# Fitting a minibinder to a phage virion morphogenesis protein

The binder covers an exposed strand, neighbouring loops and a largely hydrophobic helical face of its target, a phage virion morphogenesis protein from Rhodobacterales.

Target sequence: MSGISFSVALVDNEAQRNIRNLVAILANRQPFFATVGEHIVGETGRRFRAETDPDGQPWEPLKPSTVKKRAKRRRSAIKILRERGYLAGSINYAATNDEVRIGSPVEYAAIHQLGGTIDMPAREQTLYFKRNRKGDVGRRFVAKKKANHTVTAQRSSHQITIPARPFLGVTAADEAEIADIAECWLNPPAQPRIKF

Starting 83-residue binder: RLKLRVEVEFNDKNGWFQIRLSLADDDDDDDDDDFEIESDESKELVREVEKLLRRDKGLSPSMRSKIIRLLYLFLYILARRRR

Structure prediction before any mutation:
């Protein structure tokens, strides 16, 4: 006497199905790396808005002498803010099955992050003055077309140091978030599949 | 110590300044695999995954090894996250 074979069609493959699902997830890692990239881009944006490095330390402020002249100060501040906004908006990621890259193609991104020293070469500079009837040269510069006396001055070579204002980095807090991302990616939000 | 590799680079071929995050499984100098699995449940999981991978004819041996290393890495990350 044989039993009803179709009544035993319920096959308990749940453990094997769960393992196969895990293997499929591990083989397709691009969504994990994409989510990590989104997180780092978001944190980088926060750093630009807060003007802080990845560790939360404030960037060096703009020096007052950089923005002192009244009309030029307004234009310089607008230009600096525009360049900073352009850099912040350029941060993006690219995720593959093996990695994520987060960064910027903007030419000044590296010096913003790392700082540096720029060598300024020696150069000549023509200064324009006005000579009075006694032959005395005034101390005020005048426009070239108003000048009746010129002096060629040599500006020596020198270095300019630009402080680092870091925006890219992976901190301990980022690593904790990456672990959270990994857990969610491996285990759907409804329930963990694997407990350790 | 995290098993994710973080590299900061300036790629002057395309002009990008970037960081690169990858899994630390392609370092081929004396990569002592120190992924010590602490629990019997985790060891059993690795055994079952290895069995399943061996039966899948669509996977190369190098891909099987990579998946097993990735499993170890994520078990390590999850263990650090939970108490």

All structures and binding outcomes here are computed, not measured. Each variant mutates the incumbent, the best binder so far. Residues belong to the binder unless assigned to the target.

## Variant 1

Problem: True or false: Phe17 to Tyr with Ser42 to Asn weakens predicted binding.

Solution: False; it is about equal, so the starting design stays. Tyr17 keeps its backbone hydrogen bond to target Ser104 but loses packing against target Gln113, Leu114, Phe167 and Leu168. Position 42 only grazes the target either way.

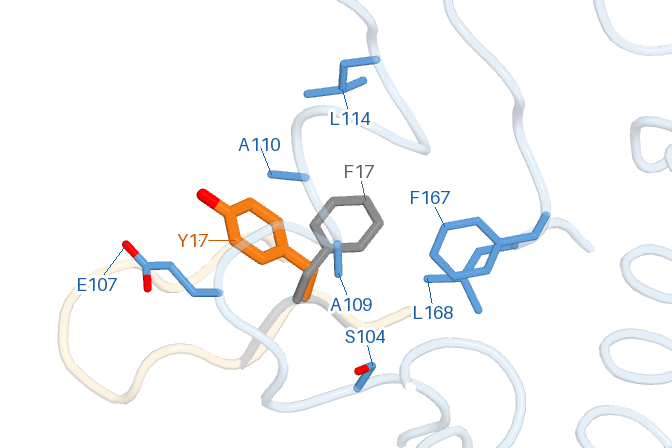
Phe17 to Tyr near target Ser104 and Leu114, with the old side chain gray, the new orange and target residues blue. Dashes in these pictures mark polar contacts in a single prediction; the text follows the consensus of the predictions, so the two can differ.

## Variant 2

Problem: Does Ile19 to Leu with Leu45 to Trp enhance predicted affinity?

Solution: Yes, and this becomes the incumbent. On the second strand, Leu19 trades packing against target Ile102 for target Gly169 and Val170. On the first helix, the larger Trp45 leaves target Leu22 for target Val8 and Phe196. Either mutation may improve the hydrophobic fit.

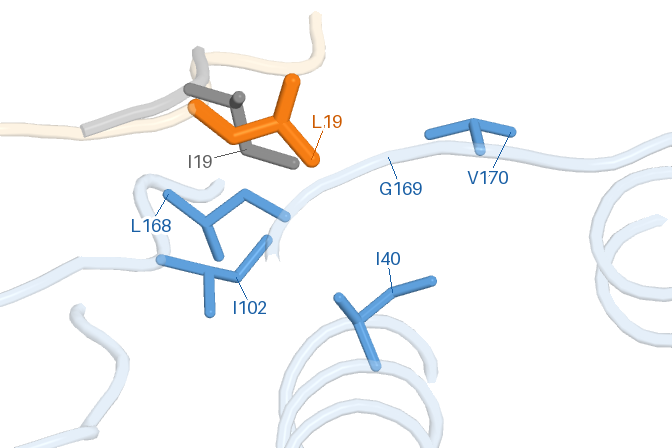
Ile19 to Leu beside target Ile102, Leu168 and Val170.

## Variant 3

Problem: Any binding penalty from Phe74 to Trp with Leu75 to Gln?

Solution: Yes, a large predicted one. In the incumbent's second helix, Phe74 nestles among target Leu26, Phe32 and Trp185, while Leu75 meets target Phe6. The variant cannot be placed reliably, so crowding and added polarity are only possible causes.

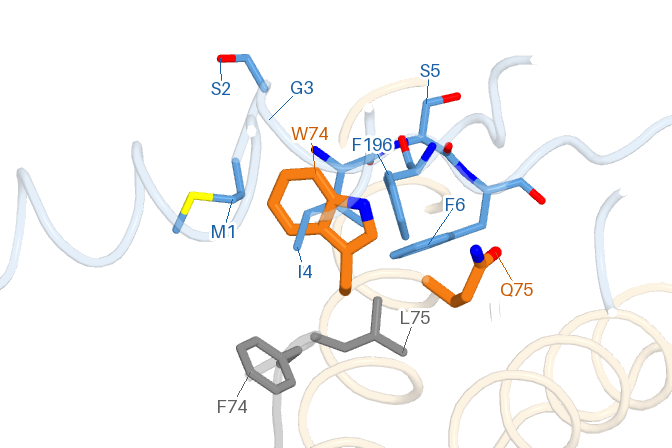
Phe74 to Trp and Leu75 to Gln, overlaid on the incumbent's pose, near target Phe6 and Phe196.

## Variant 4

Problem: Is Glu48 to Tyr with Ile77 to Arg likely to reinforce the interaction?

Solution: No, it is predicted to be badly undermined. Glu48 and Ile77 ordinarily touch target Leu10 and Ala179, respectively. Arginine's charge may suit the latter spot poorly, but no dependable binding arrangement emerges.

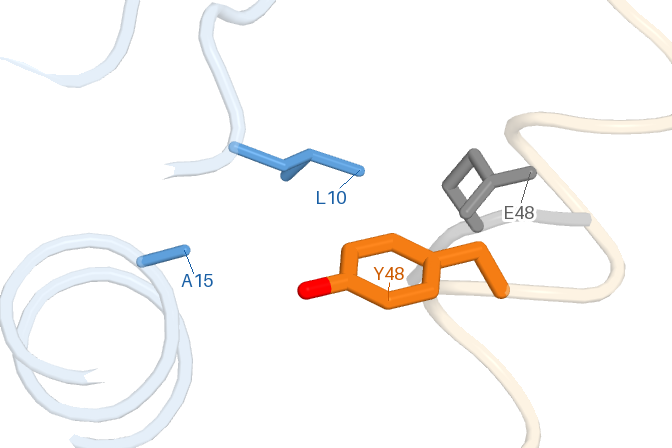
Glu48 to Tyr, overlaid on the incumbent's pose, near target Leu10 and Ala15.

## Variant 5

Problem: Would Leu21 to Pro with Phe74 to Leu strengthen the binder's grip?

Solution: No, the modelled grip weakens greatly, and the binder's placement is uncertain. Leu21 pairs with the backbone of target Val100; proline, lacking an amide hydrogen, could disrupt that pairing. Leucine may also underfill the pocket Phe74 occupies.

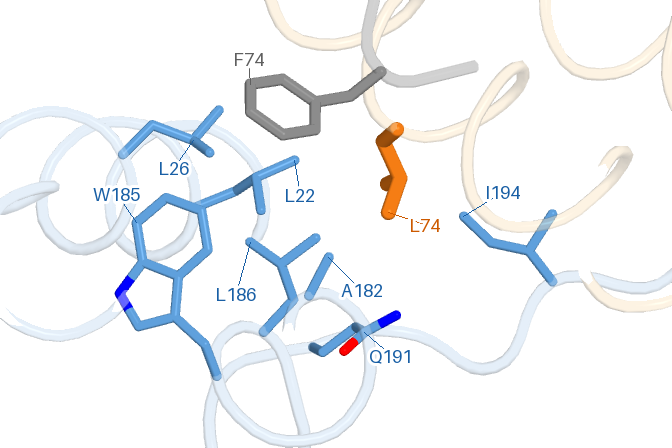
Phe74 to Leu among target Leu26, Trp185 and Leu186.

## Variant 6

Problem: True or false: with Leu78 to Ile, predicted binding falls below the incumbent's.

Solution: False; it improves, and Ile78 is carried forward. It still rests against target Ala182 and Glu183 but leaves target Ile4, while Phe74 gains target Arg29. The different branching may seat the helix better.

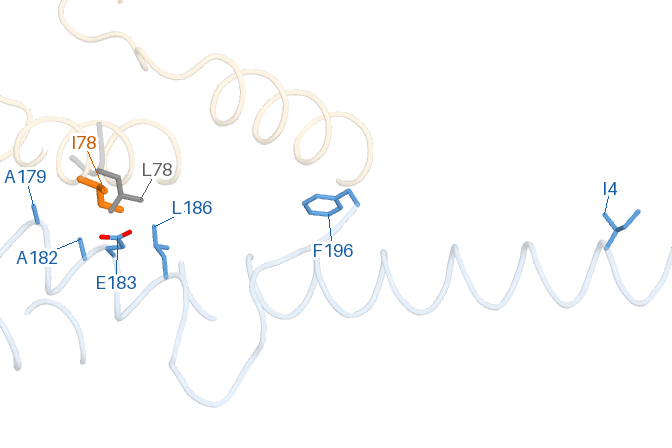
Leu78 to Ile beside target Ala182 and Glu183.

## Variant 7

Problem: Does Leu70 to Lys with Arg81 to Glu enhance affinity?

Solution: No, predicted affinity is diminished. Lys70 gives up packing against target Leu26 and puts positive charge near target Arg29. Glu81 loses salt bridges to target Asp180 and Glu183 and approaches target Glu175. Repulsion plausibly contributes at either site.

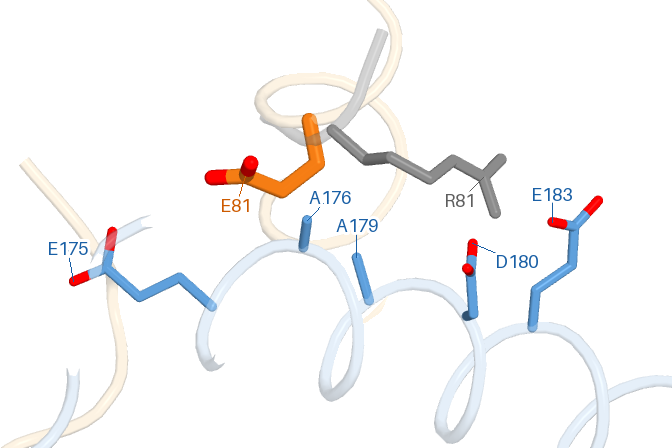
Arg81 to Glu near target Glu175, Asp180 and Glu183.

## Variant 8

Problem: Any binding penalty from Gln18 to Phe with Ser42 to His?

Solution: None is predicted, and no bonus either, so the incumbent stays. Phe18 lies against target Arg101 as glutamine does, and His42 merely brushes target Pro188 and Pro189.

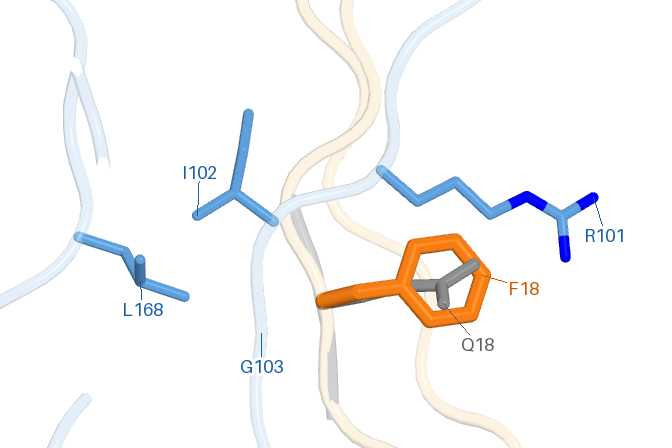
Gln18 to Phe beside target Arg101.

## Variant 9

Problem: Is Val6 to Lys with Arg80 to Lys likely to reinforce the interaction?

Solution: Yes, reinforcement is predicted, and both mutations are kept. On the first strand, Lys6 retains contact with target Val170 and adds a salt bridge to target Glu175. Position 80 has no lasting contact before or after, making Lys6 the likelier contributor, though neither is tested alone.

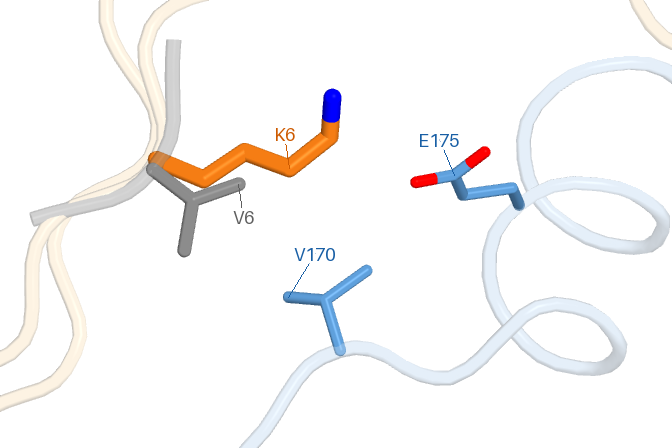
Val6 to Lys beside target Val170 and Glu175.

## Variant 10

Problem: Would Gln18 to Phe with Leu52 to Glu tighten the grip?

Solution: No, the predicted grip weakens sharply. Phe18 still meets target Arg101 and is tolerated in variant 8, so suspicion falls on Glu52. It gains a salt bridge to target Arg20, but replacing leucine with a charge against hydrophobic target Ile19 may cost more.

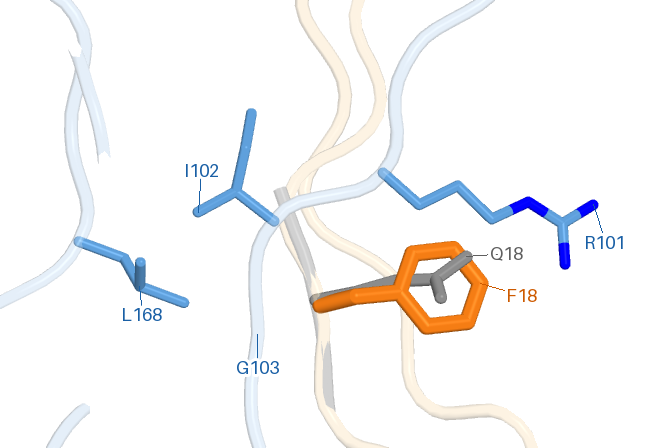
Gln18 to Phe near target Arg101 and Ile102.

## Variant 11

Problem: True or false: Gly15 to Lys lowers predicted binding.

Solution: True, it does. Both residues only skim target Ser104 and Pro105, so direct contacts offer no explanation. Glycine may permit a backbone shape that lysine resists.

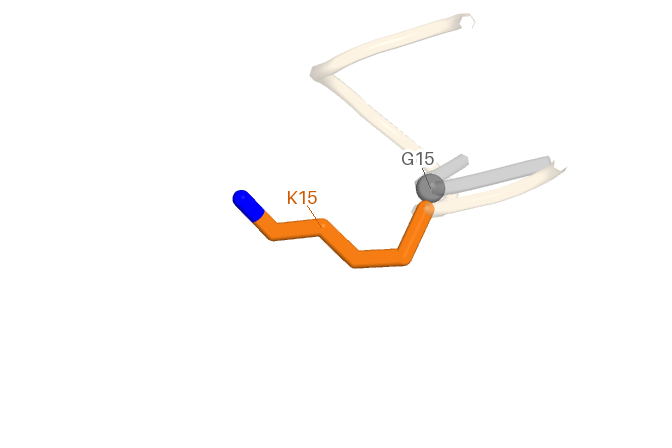
Gly15 to Lys, with no target residue close enough to draw.

## Variant 12

Problem: Does Asn11 to Asp with Gly15 to Lys enhance affinity?

Solution: No, computed affinity is diminished, as with Lys15 alone. Asp11 gains only a glancing contact with target Arg101, apparently too little to compensate despite their opposite charges.

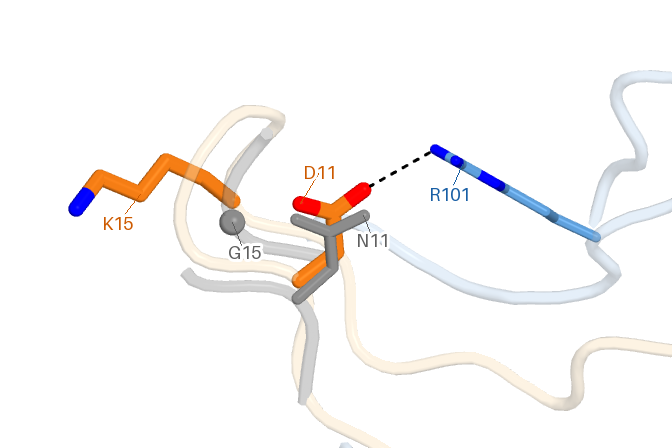
Asn11 to Asp and Gly15 to Lys, with target Arg101.

## Variant 13

Problem: Any binding penalty from Phe17 to Ile with Phe74 to Ala?

Solution: Yes, a heavy one is predicted. Ile17 preserves that position's contacts, whereas Ala74 loses target Leu26, Arg29, Phe32 and Trp185, touching only target Leu186. An emptied pocket is the likelier cause, though the pair is not separated.

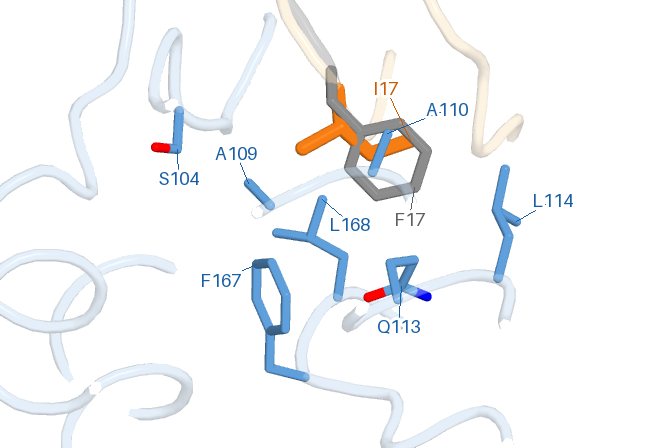
Phe17 to Ile among target Ala110, Leu114 and Leu168.

## Variant 14

Problem: Is Ile77 to Phe likely to reinforce the interaction?

Solution: No, the modelled interaction is severely undermined. The ring keeps target Ala179 and adds target Ile178, but Leu4 loses target Phe33 and Leu19 loses target Ile40 and Ile102. Its bulk may disturb packing elsewhere.

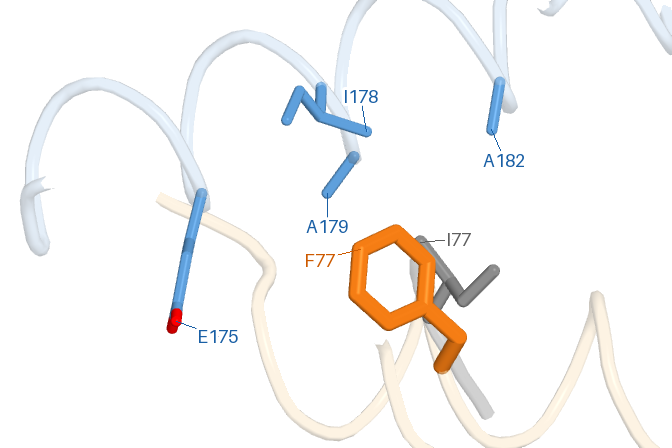
Ile77 to Phe beside target Ile178 and Ala179.

## Variant 15

Problem: Would Lys6 to Met with Trp16 to Met strengthen the grip?

Solution: No, the predicted grip weakens. Uncharged Met6 keeps target Val170 but forfeits the salt bridge to target Glu175, and the smaller Met16 no longer reaches target Asn92. Either loss could matter.

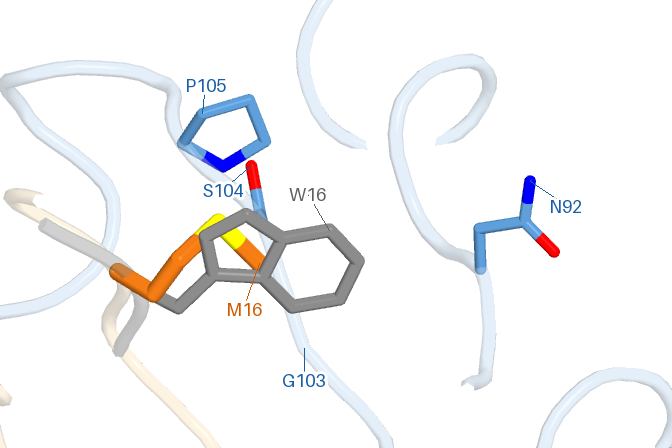
Trp16 to Met near target Asn92 and Pro105.

## Variant 16

Problem: True or false: Arg81 to Lys reduces predicted binding.

Solution: False; it holds about level, and the incumbent stays. Lysine loses a hydrogen bond to the backbone of target Ala176 but bridges to target Glu183 as well as Asp180. Positive charge seems to be what counts.

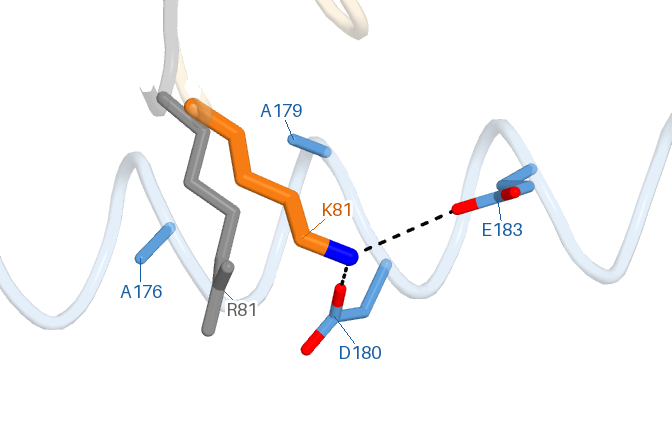
Arg81 to Lys near target Asp180 and Glu183.

## Variant 17

Problem: Does Gln18 to Val with Leu59 to Tyr enhance affinity?

Solution: No, predicted affinity drops. Val18 keeps target Arg101 and adds target Ile102, while loop residue 59 still touches target Val23. These contacts do not explain the decline.

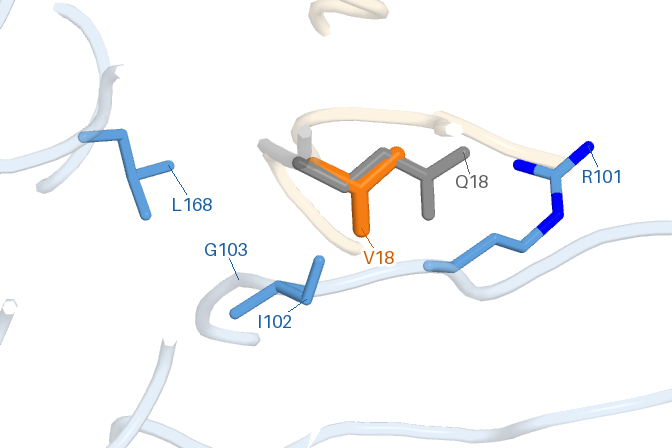
Gln18 to Val beside target Arg101 and Ile102.

## Variant 18

Problem: Any binding penalty from Trp16 to Asn?

Solution: Yes, a large computed penalty. Tryptophan spans target Asn92, Gly103, Ser104 and Pro105; small, polar asparagine reaches only the proline. This patch appears to need a broad side chain.

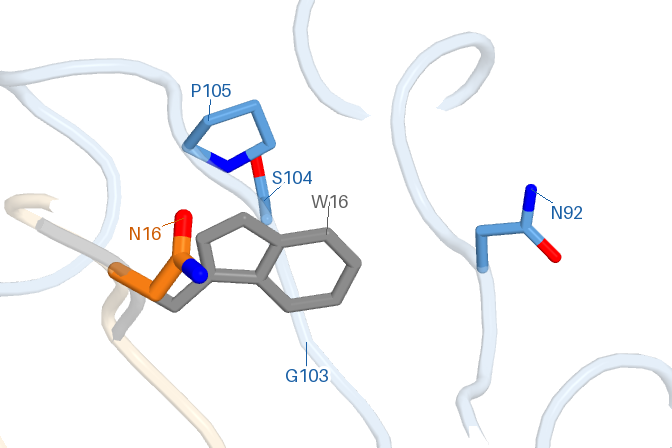
Trp16 to Asn near target Asn92, Gly103, Ser104 and Pro105.

## What the target wants

The best design is variant 9, predicted to bind far better than the start. It carries Val6 to Lys, Ile19 to Leu, Leu45 to Trp, Leu78 to Ile and Arg80 to Lys.

Final sequence: RLKLRKEVEFNDKNGWFQLRLSLADDDDDDDDDDFEIESDESKEWVREVEKLLRRDKGLSPSMRSKIIRLLYLFLYIIAKRRR

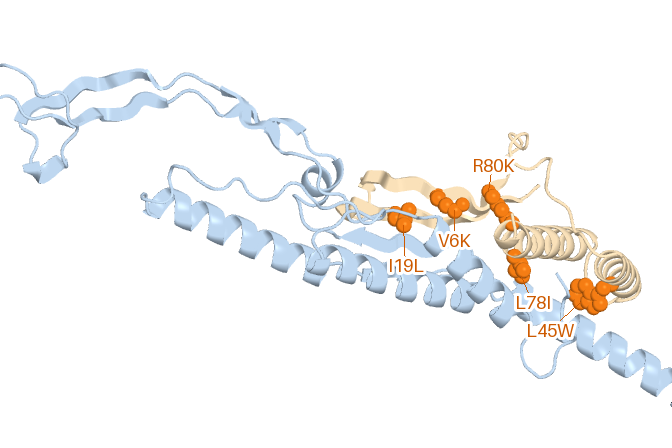
The final complex, with the target pale blue, the binder pale orange and mutated side chains as orange spheres.

The predictions favor a binder strand that pairs with the target's backbone through positions 17, 19, 21 and 23, with a broad aromatic at 16 and hydrophobic side chains at 19 and 21. On the helices, they favor nonpolar packing from Trp45, Leu52, Leu70, Phe74, Ile77 and Ile78. Positive charges at 6 and 81 complement the target's acidic helix.

They argue against shrinking Trp16, enlarging Ile77 or replacing Gly15. Paired mutations also caution, less conclusively, against replacing Phe74, putting proline in the pairing strand, adding charge at 52 or 70, and making position 81 acidic.